The target is a phage head-tail joining protein from Pseudonocardiaceae.

Target sequence: MWWVVVEEQRGGGEARTWSVTETKPAGGDREHADEVARRLAFGHRPVHPASVEERKVLRVGEGYLVIATGRTGSGHFRVTLGETVAEPA

Starting nanobody, numbered sequentially along the chain: QVQLVESGGGLVQAGDSLTLSCAASGRTSRLTVVGWFRQHPGKEREFVASIFLRGGFIYYADSVKGRFTISRDDVKNMVYLQMNSLKPEDTAVYYCAATRYAAGYNTAEEFEYWGQGTQVTVSS

Backbone model:
Amino acid sequence: MWWVVVEEQRGGGEARTWSVTETKPAGGDREHADEVARRLAFGHRPVHPASVEERKVLRVGEGYLVIATGRTGSGHFRVTLGETVAEPA
Amino acid sequence: QVQLVESGGGLVQAGDSLTLSCAASGRTSRLTVVGWFRQHPGKEREFVASIFLRGGFIYYADSVKGRFTISRDDVKNMVYLQMNSLKPEDTAVYYCAATRYAAGYNTAEEFEYWGQGTQVTVSS
Repeated sequence: MWWVVVEEQRGGGEARTWSVTETKPAGGDREHADEVARRLAFGHRPVHPASVEERKVLRVGEGYLVIATGRTGSGHFRVTLGETVAEPA
Repeated sequence: QVQLVESGGGLVQAGDSLTLSCAASGRTSRLTVVGWFRQHPGKEREFVASIFLRGGFIYYADSVKGRFTISRDDVKNMVYLQMNSLKPEDTAVYYCAATRYAAGYNTAEEFEYWGQGTQVTVSS
């Protein structure tokens, strides 16, 4: 089972923390999960900045680093793939 | 502020072709997805096709796949819907829609900006 995970800073000012903000199931097909991840890299609405003017989308390993610039500041988020780890019965 | 204007609708016969155009103006550089939706009388809007302006993704509803083609001209800020092999069931008001943010590609609620619509009528 593949998942696509978005990580970014949440909260405001001094209270900003790095958090998981999205966890999307992407089925059993790795190629489909890659497509979902790439779609989110271009389309996800980040917490910071609240209004995106520009995105720099970078492939980092098997995921994406997205640097988002707004009118008054910038932020970044990560889109990563995860596979559910099978557990012994 | 983004404004979308559709054109190219009309009355045609079953089997004919028609091209719809969507002209975008205003702050269009922030858009990520442009799509086409249609609304049959008394029904909710349904997804037809969409194109990501970056990343190269194109999507179609199953009912139009193979018959309709979405394309764009970045210089003119135009998106087109080429509709071939039209059927009476394609009769609807067609809307151009766009958004700055999308987690998916086919849900009307994710689209922020909408045109006024253009009527397409396909007679048998």

All structures, and all judgments of whether a replacement helps binding, are computed rather than measured.

## Variant 1: position 55

Replacing the binder's glycine 55 with alanine is predicted to be strongly unfavorable. Gly55, in the CDR2 loop, hydrogen-bonds through its backbone to target Arg38. With alanine, the binder cannot be placed reliably, so the contacts offer no explanation. The starting design remains the reference.

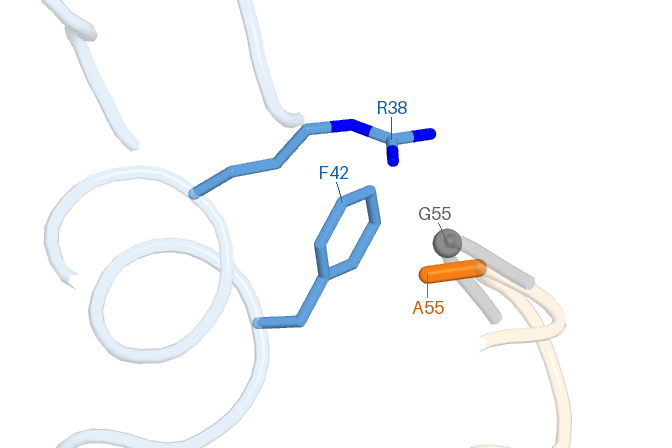
Glycine 55 to alanine, overlaid on the reference pose near target Arg38 and Phe42, with the old residue gray, the new orange and the target blue. The close-ups each come from a single predicted structure, whose polar contacts are dashed; a bond that most other predictions lack is treated as absent in the text.

## Variant 2: positions 52 and 57

According to the prediction, phenylalanine 52 to tryptophan with phenylalanine 57 to leucine makes the binder better at holding the target. In CDR2, the larger Trp52 keeps the contact with target Arg39 and reaches Phe42, while Leu57 retains only target Arg38, giving up Glu35 and Arg39. Binder Thr32 and Ala103 gain hydrogen bonds to target Phe42 and Arg39, respectively, suggesting a closer fit along this helix. Both replacements enter the reference.

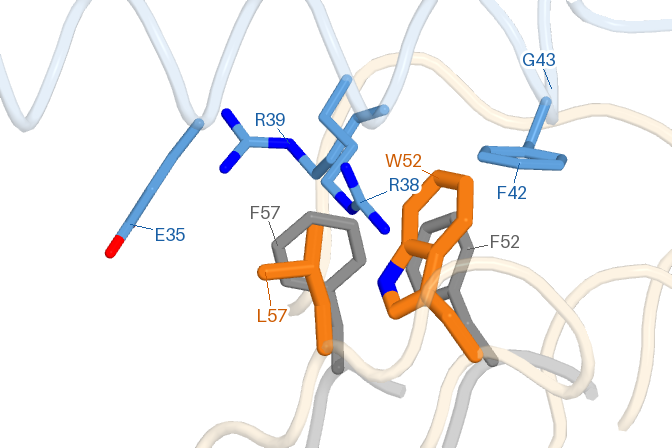
Phenylalanine 52 to tryptophan and phenylalanine 57 to leucine, near target Glu35, Arg38, Arg39 and Phe42.

## Variant 3: positions 30, 54 and 101

Introduced together, arginine 30 to lysine, arginine 54 to glutamine and tyrosine 101 to arginine produce a large predicted loss in binding. In the reference, Arg30 pairs with target Glu53, Arg54 lies against target Phe42, and Tyr101 rests on target Arg45 and Val52. No dependable complex emerges. An arginine beside target Arg45 might be repelled, but the effects cannot be separated.

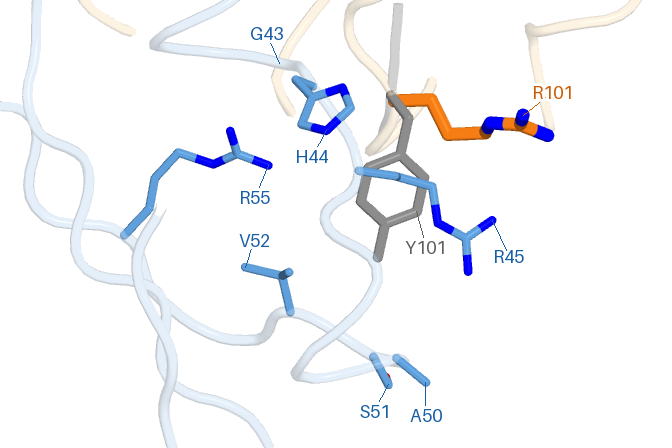
Tyrosine 101 to arginine, near target Arg45 and Val52.

## Variant 4: positions 55 and 100

Glycine 55 to serine with arginine 100 to serine is computed to be highly unfavorable. Gly55 bonds to target Arg38, whereas Arg100, in CDR3, only grazes the target. The variant's placement is uncertain, leaving the cause unresolved.

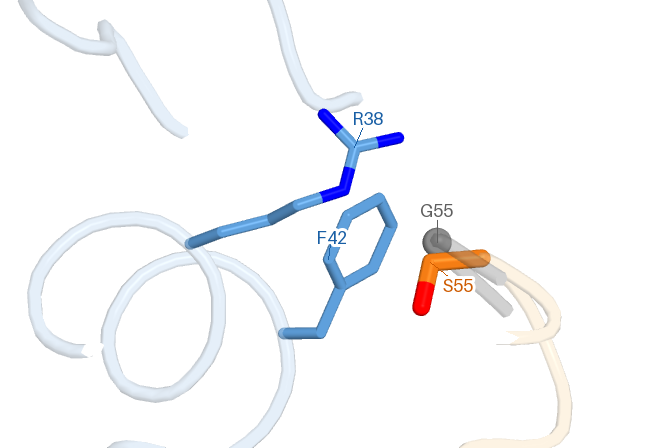
Glycine 55 to serine, overlaid on the reference pose near target Arg38 and Phe42.

## Variant 5: position 103

The prediction is that alanine 103 to glutamate improves the binder's hold. Ala103, in CDR3, offers only a backbone hydrogen bond to target Arg39. Glutamate keeps it, packs against target Lys24 and Leu40, forms a salt bridge with Lys24 and hydrogen-bonds to His44. These additions apparently outweigh the like charge of nearby target Glu22. Glu103 joins the reference.

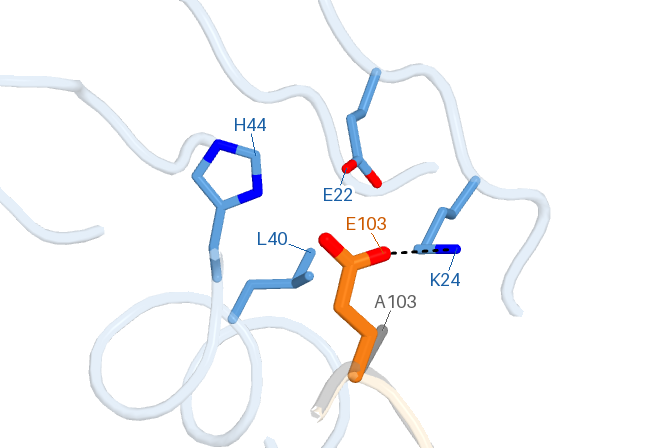
Alanine 103 to glutamate, among target Glu22, Lys24, Leu40 and His44.

## Variant 6: position 101

Introduced into the reference, tyrosine 101 to tryptophan produces a predicted loss in binding. Both rings lie against target Arg45 and Val52, and tryptophan also reaches Pro46. However, tyrosine's hydrogen bond to the target Val52 backbone disappears, and the extra surface seemingly cannot compensate. Tyr101 stays.

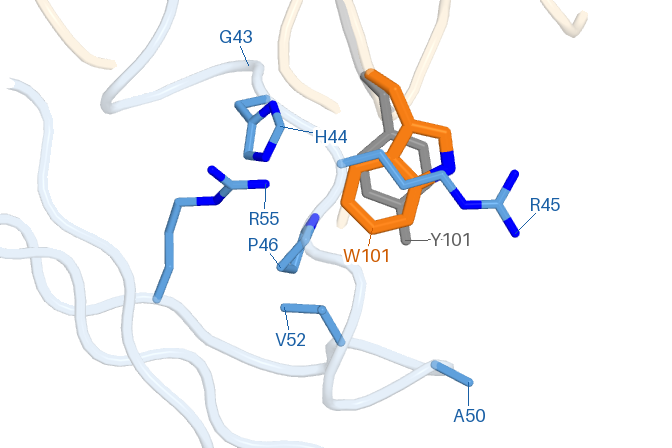
Tyrosine 101 to tryptophan, near target Arg45, Pro46 and Val52.

## Variant 7: positions 30, 55 and 109

The combination of arginine 30 to leucine, glycine 55 to alanine and glutamate 109 to aspartate is predicted to be favorable. Leu30, in CDR1, still packs against target Glu53 but gives up arginine's salt bridge to it and hydrogen bond to Ser51. Ala55 keeps the backbone bond to target Arg38 and adds nonpolar contact with Phe42. Neither residue at 109 touches the target consistently.

All three replacements are carried forward, and none can be credited alone. Since Ala55 fares badly in the starting design, its effect appears to depend on the surrounding sequence.

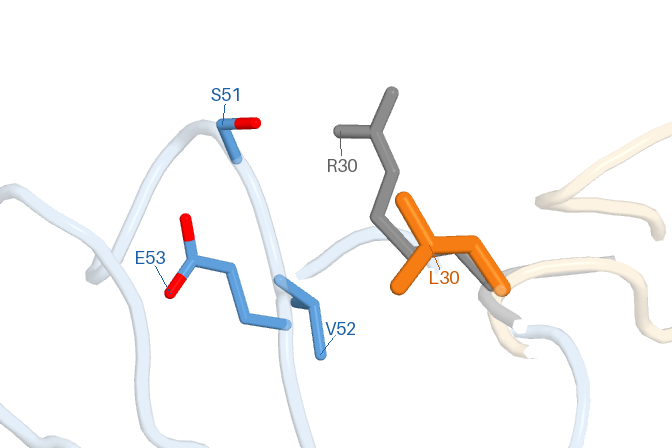
Arginine 30 to leucine, near target Ser51, Val52 and Glu53.

## Variant 8: position 52

According to the prediction, returning tryptophan 52 to phenylalanine makes the binder much worse at holding the target. Either ring rests on target Arg39, so the contacts do not explain the difference. Tryptophan's broader, more electron-rich ring may suit the positively charged arginine better. Trp52 stays.

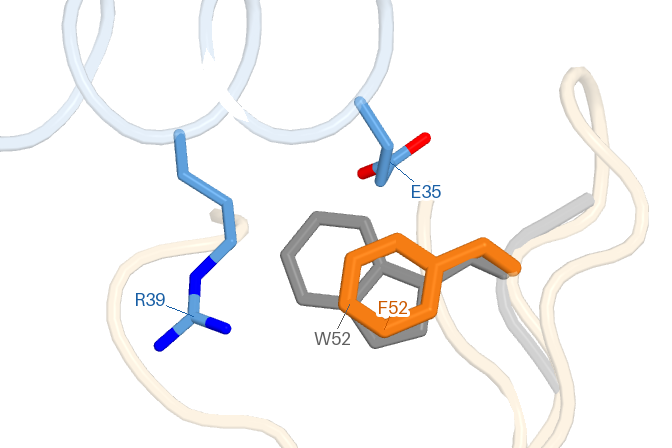
Tryptophan 52 to phenylalanine near target Glu35 and Arg39, with the reference overlaid on the variant's pose.

## Variant 9: positions 100 and 103

Arginine 100 to asparagine and glutamate 103 to proline together produce a steep drop in predicted binding. Arg100 makes only marginal contact, but Glu103 engages target Lys24, Arg39, Leu40 and His44. No trustworthy pose results. Proline, which lacks both the charge and a backbone hydrogen-bond donor, is a plausible but unproven cause.

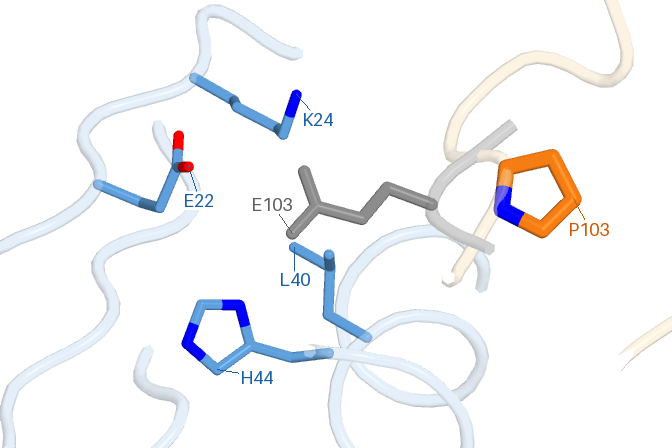
Glutamate 103 to proline, among target Glu22, Lys24, Leu40 and His44.

## Variant 10: positions 57 and 59

Leucine 57 to aspartate with tyrosine 59 to serine is unfavorable in the model. Asp57 trades packing on target Glu35 for salt bridges with Arg38 and Arg39. Ser59 still hydrogen-bonds to target Arg39 but loses tyrosine's bond to Glu35 and its packing on both. Binder Glu103 also loses its bonds to target Arg39 and His44. The new charge pairs apparently do not repay these losses.

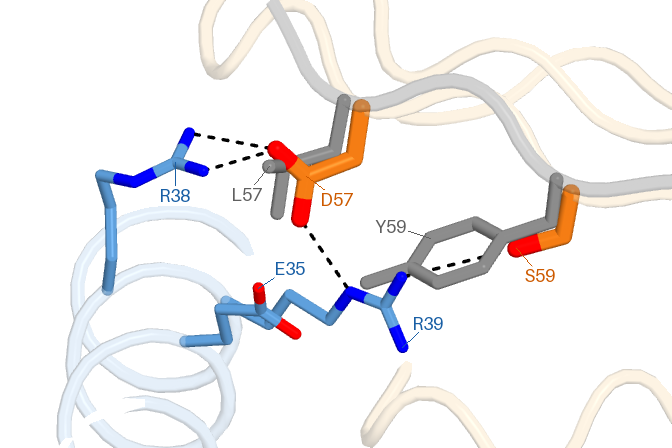
Leucine 57 to aspartate and tyrosine 59 to serine, near target Glu35, Arg38 and Arg39.

## Variant 11: position 57

Leucine 57 to tryptophan is predicted to make the binder's hold far weaker. The large ring leaves target Glu35 for Arg38, Arg39 and Phe42. Meanwhile, binder Thr32 and Ala55 lose their hydrogen bonds to the target, and Tyr59 no longer packs on target Arg39. The added bulk seems to displace its neighbors.

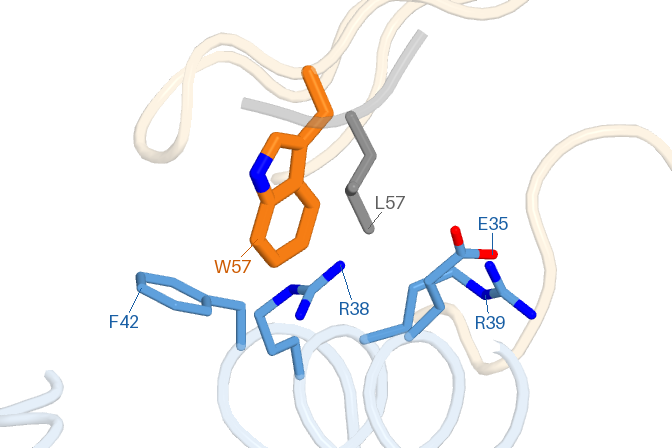
Leucine 57 to tryptophan, near target Glu35, Arg38, Arg39 and Phe42.

## Variant 12: positions 54, 55 and 57

Introduced into the reference, arginine 54 to methionine, alanine 55 to histidine and leucine 57 to tyrosine produce a large computed loss in binding. Met54 stays against target Phe42 but lacks arginine's hydrogen bond to the target Arg55 backbone. His55 and Tyr57 both gain packing on target Arg38, yet the backbone bond from position 55 is lost. Crowding may contribute.

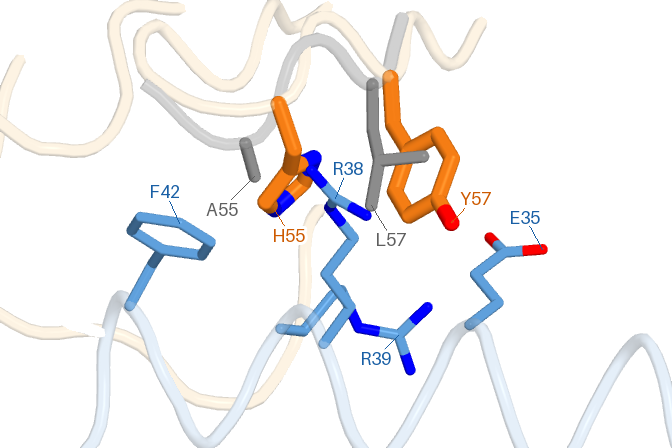
Alanine 55 to histidine and leucine 57 to tyrosine, near target Glu35, Arg38, Arg39 and Phe42.

## Variant 13: position 104

Glycine 104 to glutamine has essentially no predicted effect. In CDR3, glycine skims target Arg39, and glutamine only brushes that residue and Lys24, suggesting room for a side chain but little for it to grip. The reference keeps glycine.

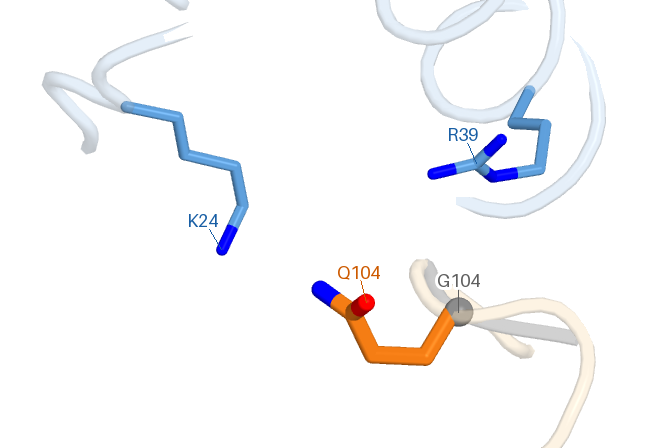
Glycine 104 to glutamine, near target Lys24 and Arg39.

## Variant 14: positions 54 and 57

According to the prediction, arginine 54 to leucine with leucine 57 to phenylalanine makes the binder worse at holding the target. Phe57 extends its packing from target Glu35 to Arg38 and Arg39. Leu54 preserves contact with target Phe42 but cannot bond to the Arg55 backbone, which may cost more than the ring gains.

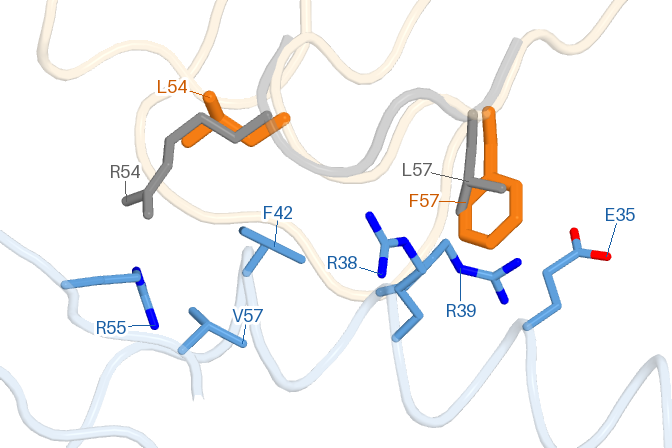
Arginine 54 to leucine and leucine 57 to phenylalanine, near target Glu35, Arg38, Arg39, Phe42 and Arg55.

## Variant 15: positions 57, 101 and 103

Together, leucine 57 to tyrosine, tyrosine 101 to leucine and glutamate 103 to valine sharply reduce predicted binding. The complex cannot be modelled with confidence. Leucine and valine lack the polar groups with which Tyr101 and Glu103 engage target Val52, Lys24 and His44, a possible reason for the loss.

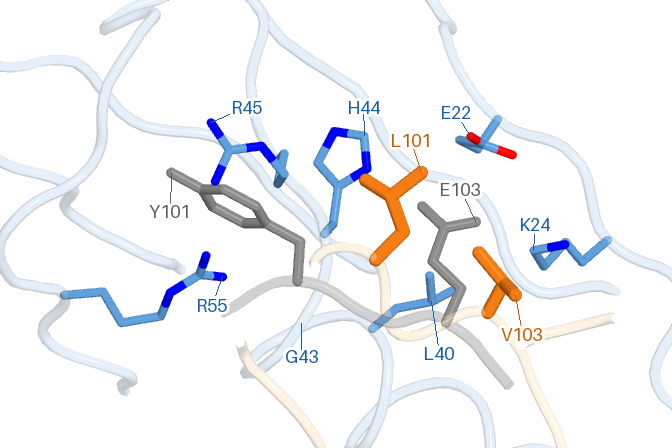
Tyrosine 101 to leucine and glutamate 103 to valine, near target Lys24, Leu40, His44 and Arg45.

## Variant 16: positions 52, 55 and 103

Reverting tryptophan 52 to phenylalanine, alanine 55 to glycine and glutamate 103 to alanine is predicted to be very unfavorable. Phe52 still meets target Arg39, but Gly55 makes only glancing contact with target Arg38 and Phe42, and Ala103 with target Lys24. The result agrees with variants 5 and 8.

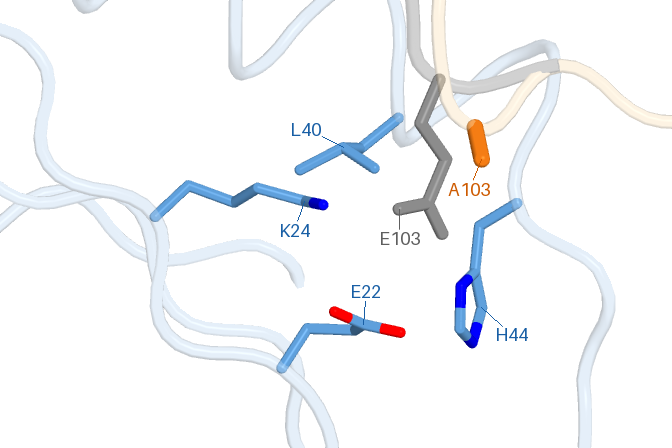
Glutamate 103 to alanine, among target Glu22, Lys24, Leu40 and His44.

## Variant 17: positions 30, 54 and 57

In the prediction, leucine 30 to isoleucine, arginine 54 to histidine and leucine 57 to isoleucine leave the binder much worse at holding the target. Ile30 nearly loses touch with target Glu53, and Ile57 shifts from target Glu35 to Arg38. His54 keeps target Phe42 but not the bond to Arg55, and binder Thr32 also loses its hydrogen bond. The damage may be cumulative.

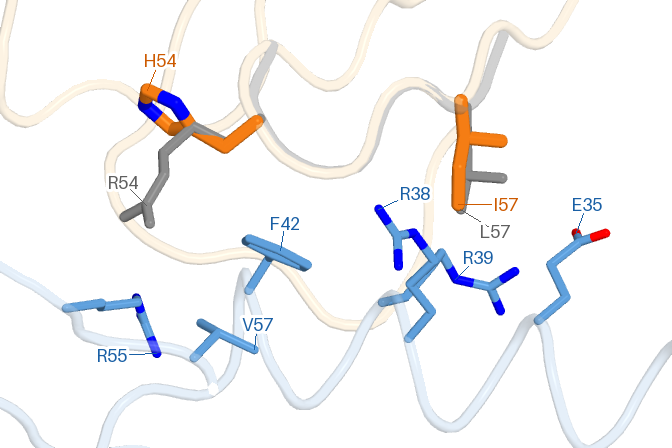
Arginine 54 to histidine and leucine 57 to isoleucine, near target Glu35, Arg38, Phe42 and Arg55.

## What the target favors

The best design is variant 7, which carries Leu30, Trp52, Ala55, Leu57, Glu103 and Asp109. It is confidently modelled and predicted to bind far better than the starting nanobody.

Final sequence: QVQLVESGGGLVQAGDSLTLSCAASGRTSLLTVVGWFRQHPGKEREFVASIWLRAGLIYYADSVKGRFTISRDDVKNMVYLQMNSLKPEDTAVYYCAATRYAEGYNTADEFEYWGQGTQVTVSS

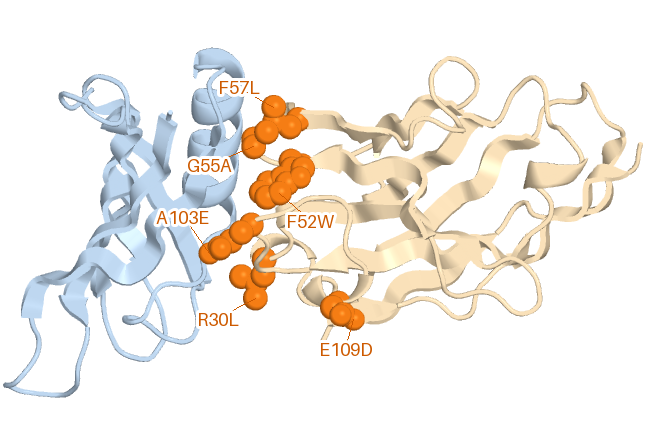
The final complex, with the target pale blue, the binder pale orange and side chains that differ from the start as orange spheres.

The predictions favor a binder that covers the target helix from Glu35 to Gly43. Against target Arg39 they prefer tryptophan at 52, flanked by Tyr59 and Tyr105, while binder Thr32 and Ala102 bond to the helix backbone. They also favor glutamate at 103, reaching target Lys24 and His44, and tyrosine at 101, combining packing with a hydrogen bond to target Val52.

Arg54 and Tyr59 likewise pack and hydrogen-bond, and appear worth keeping, although neither is replaced alone. Position 57 does best with leucine, and position 55 with a small residue, alanine in the final context. Position 104 tolerates glutamine, and the salt bridge from position 30 appears dispensable.

The predictions discourage tryptophan at 57 or 101, phenylalanine at 52 and, more generally, added bulk or charge pairs that come at the expense of existing hydrogen bonds.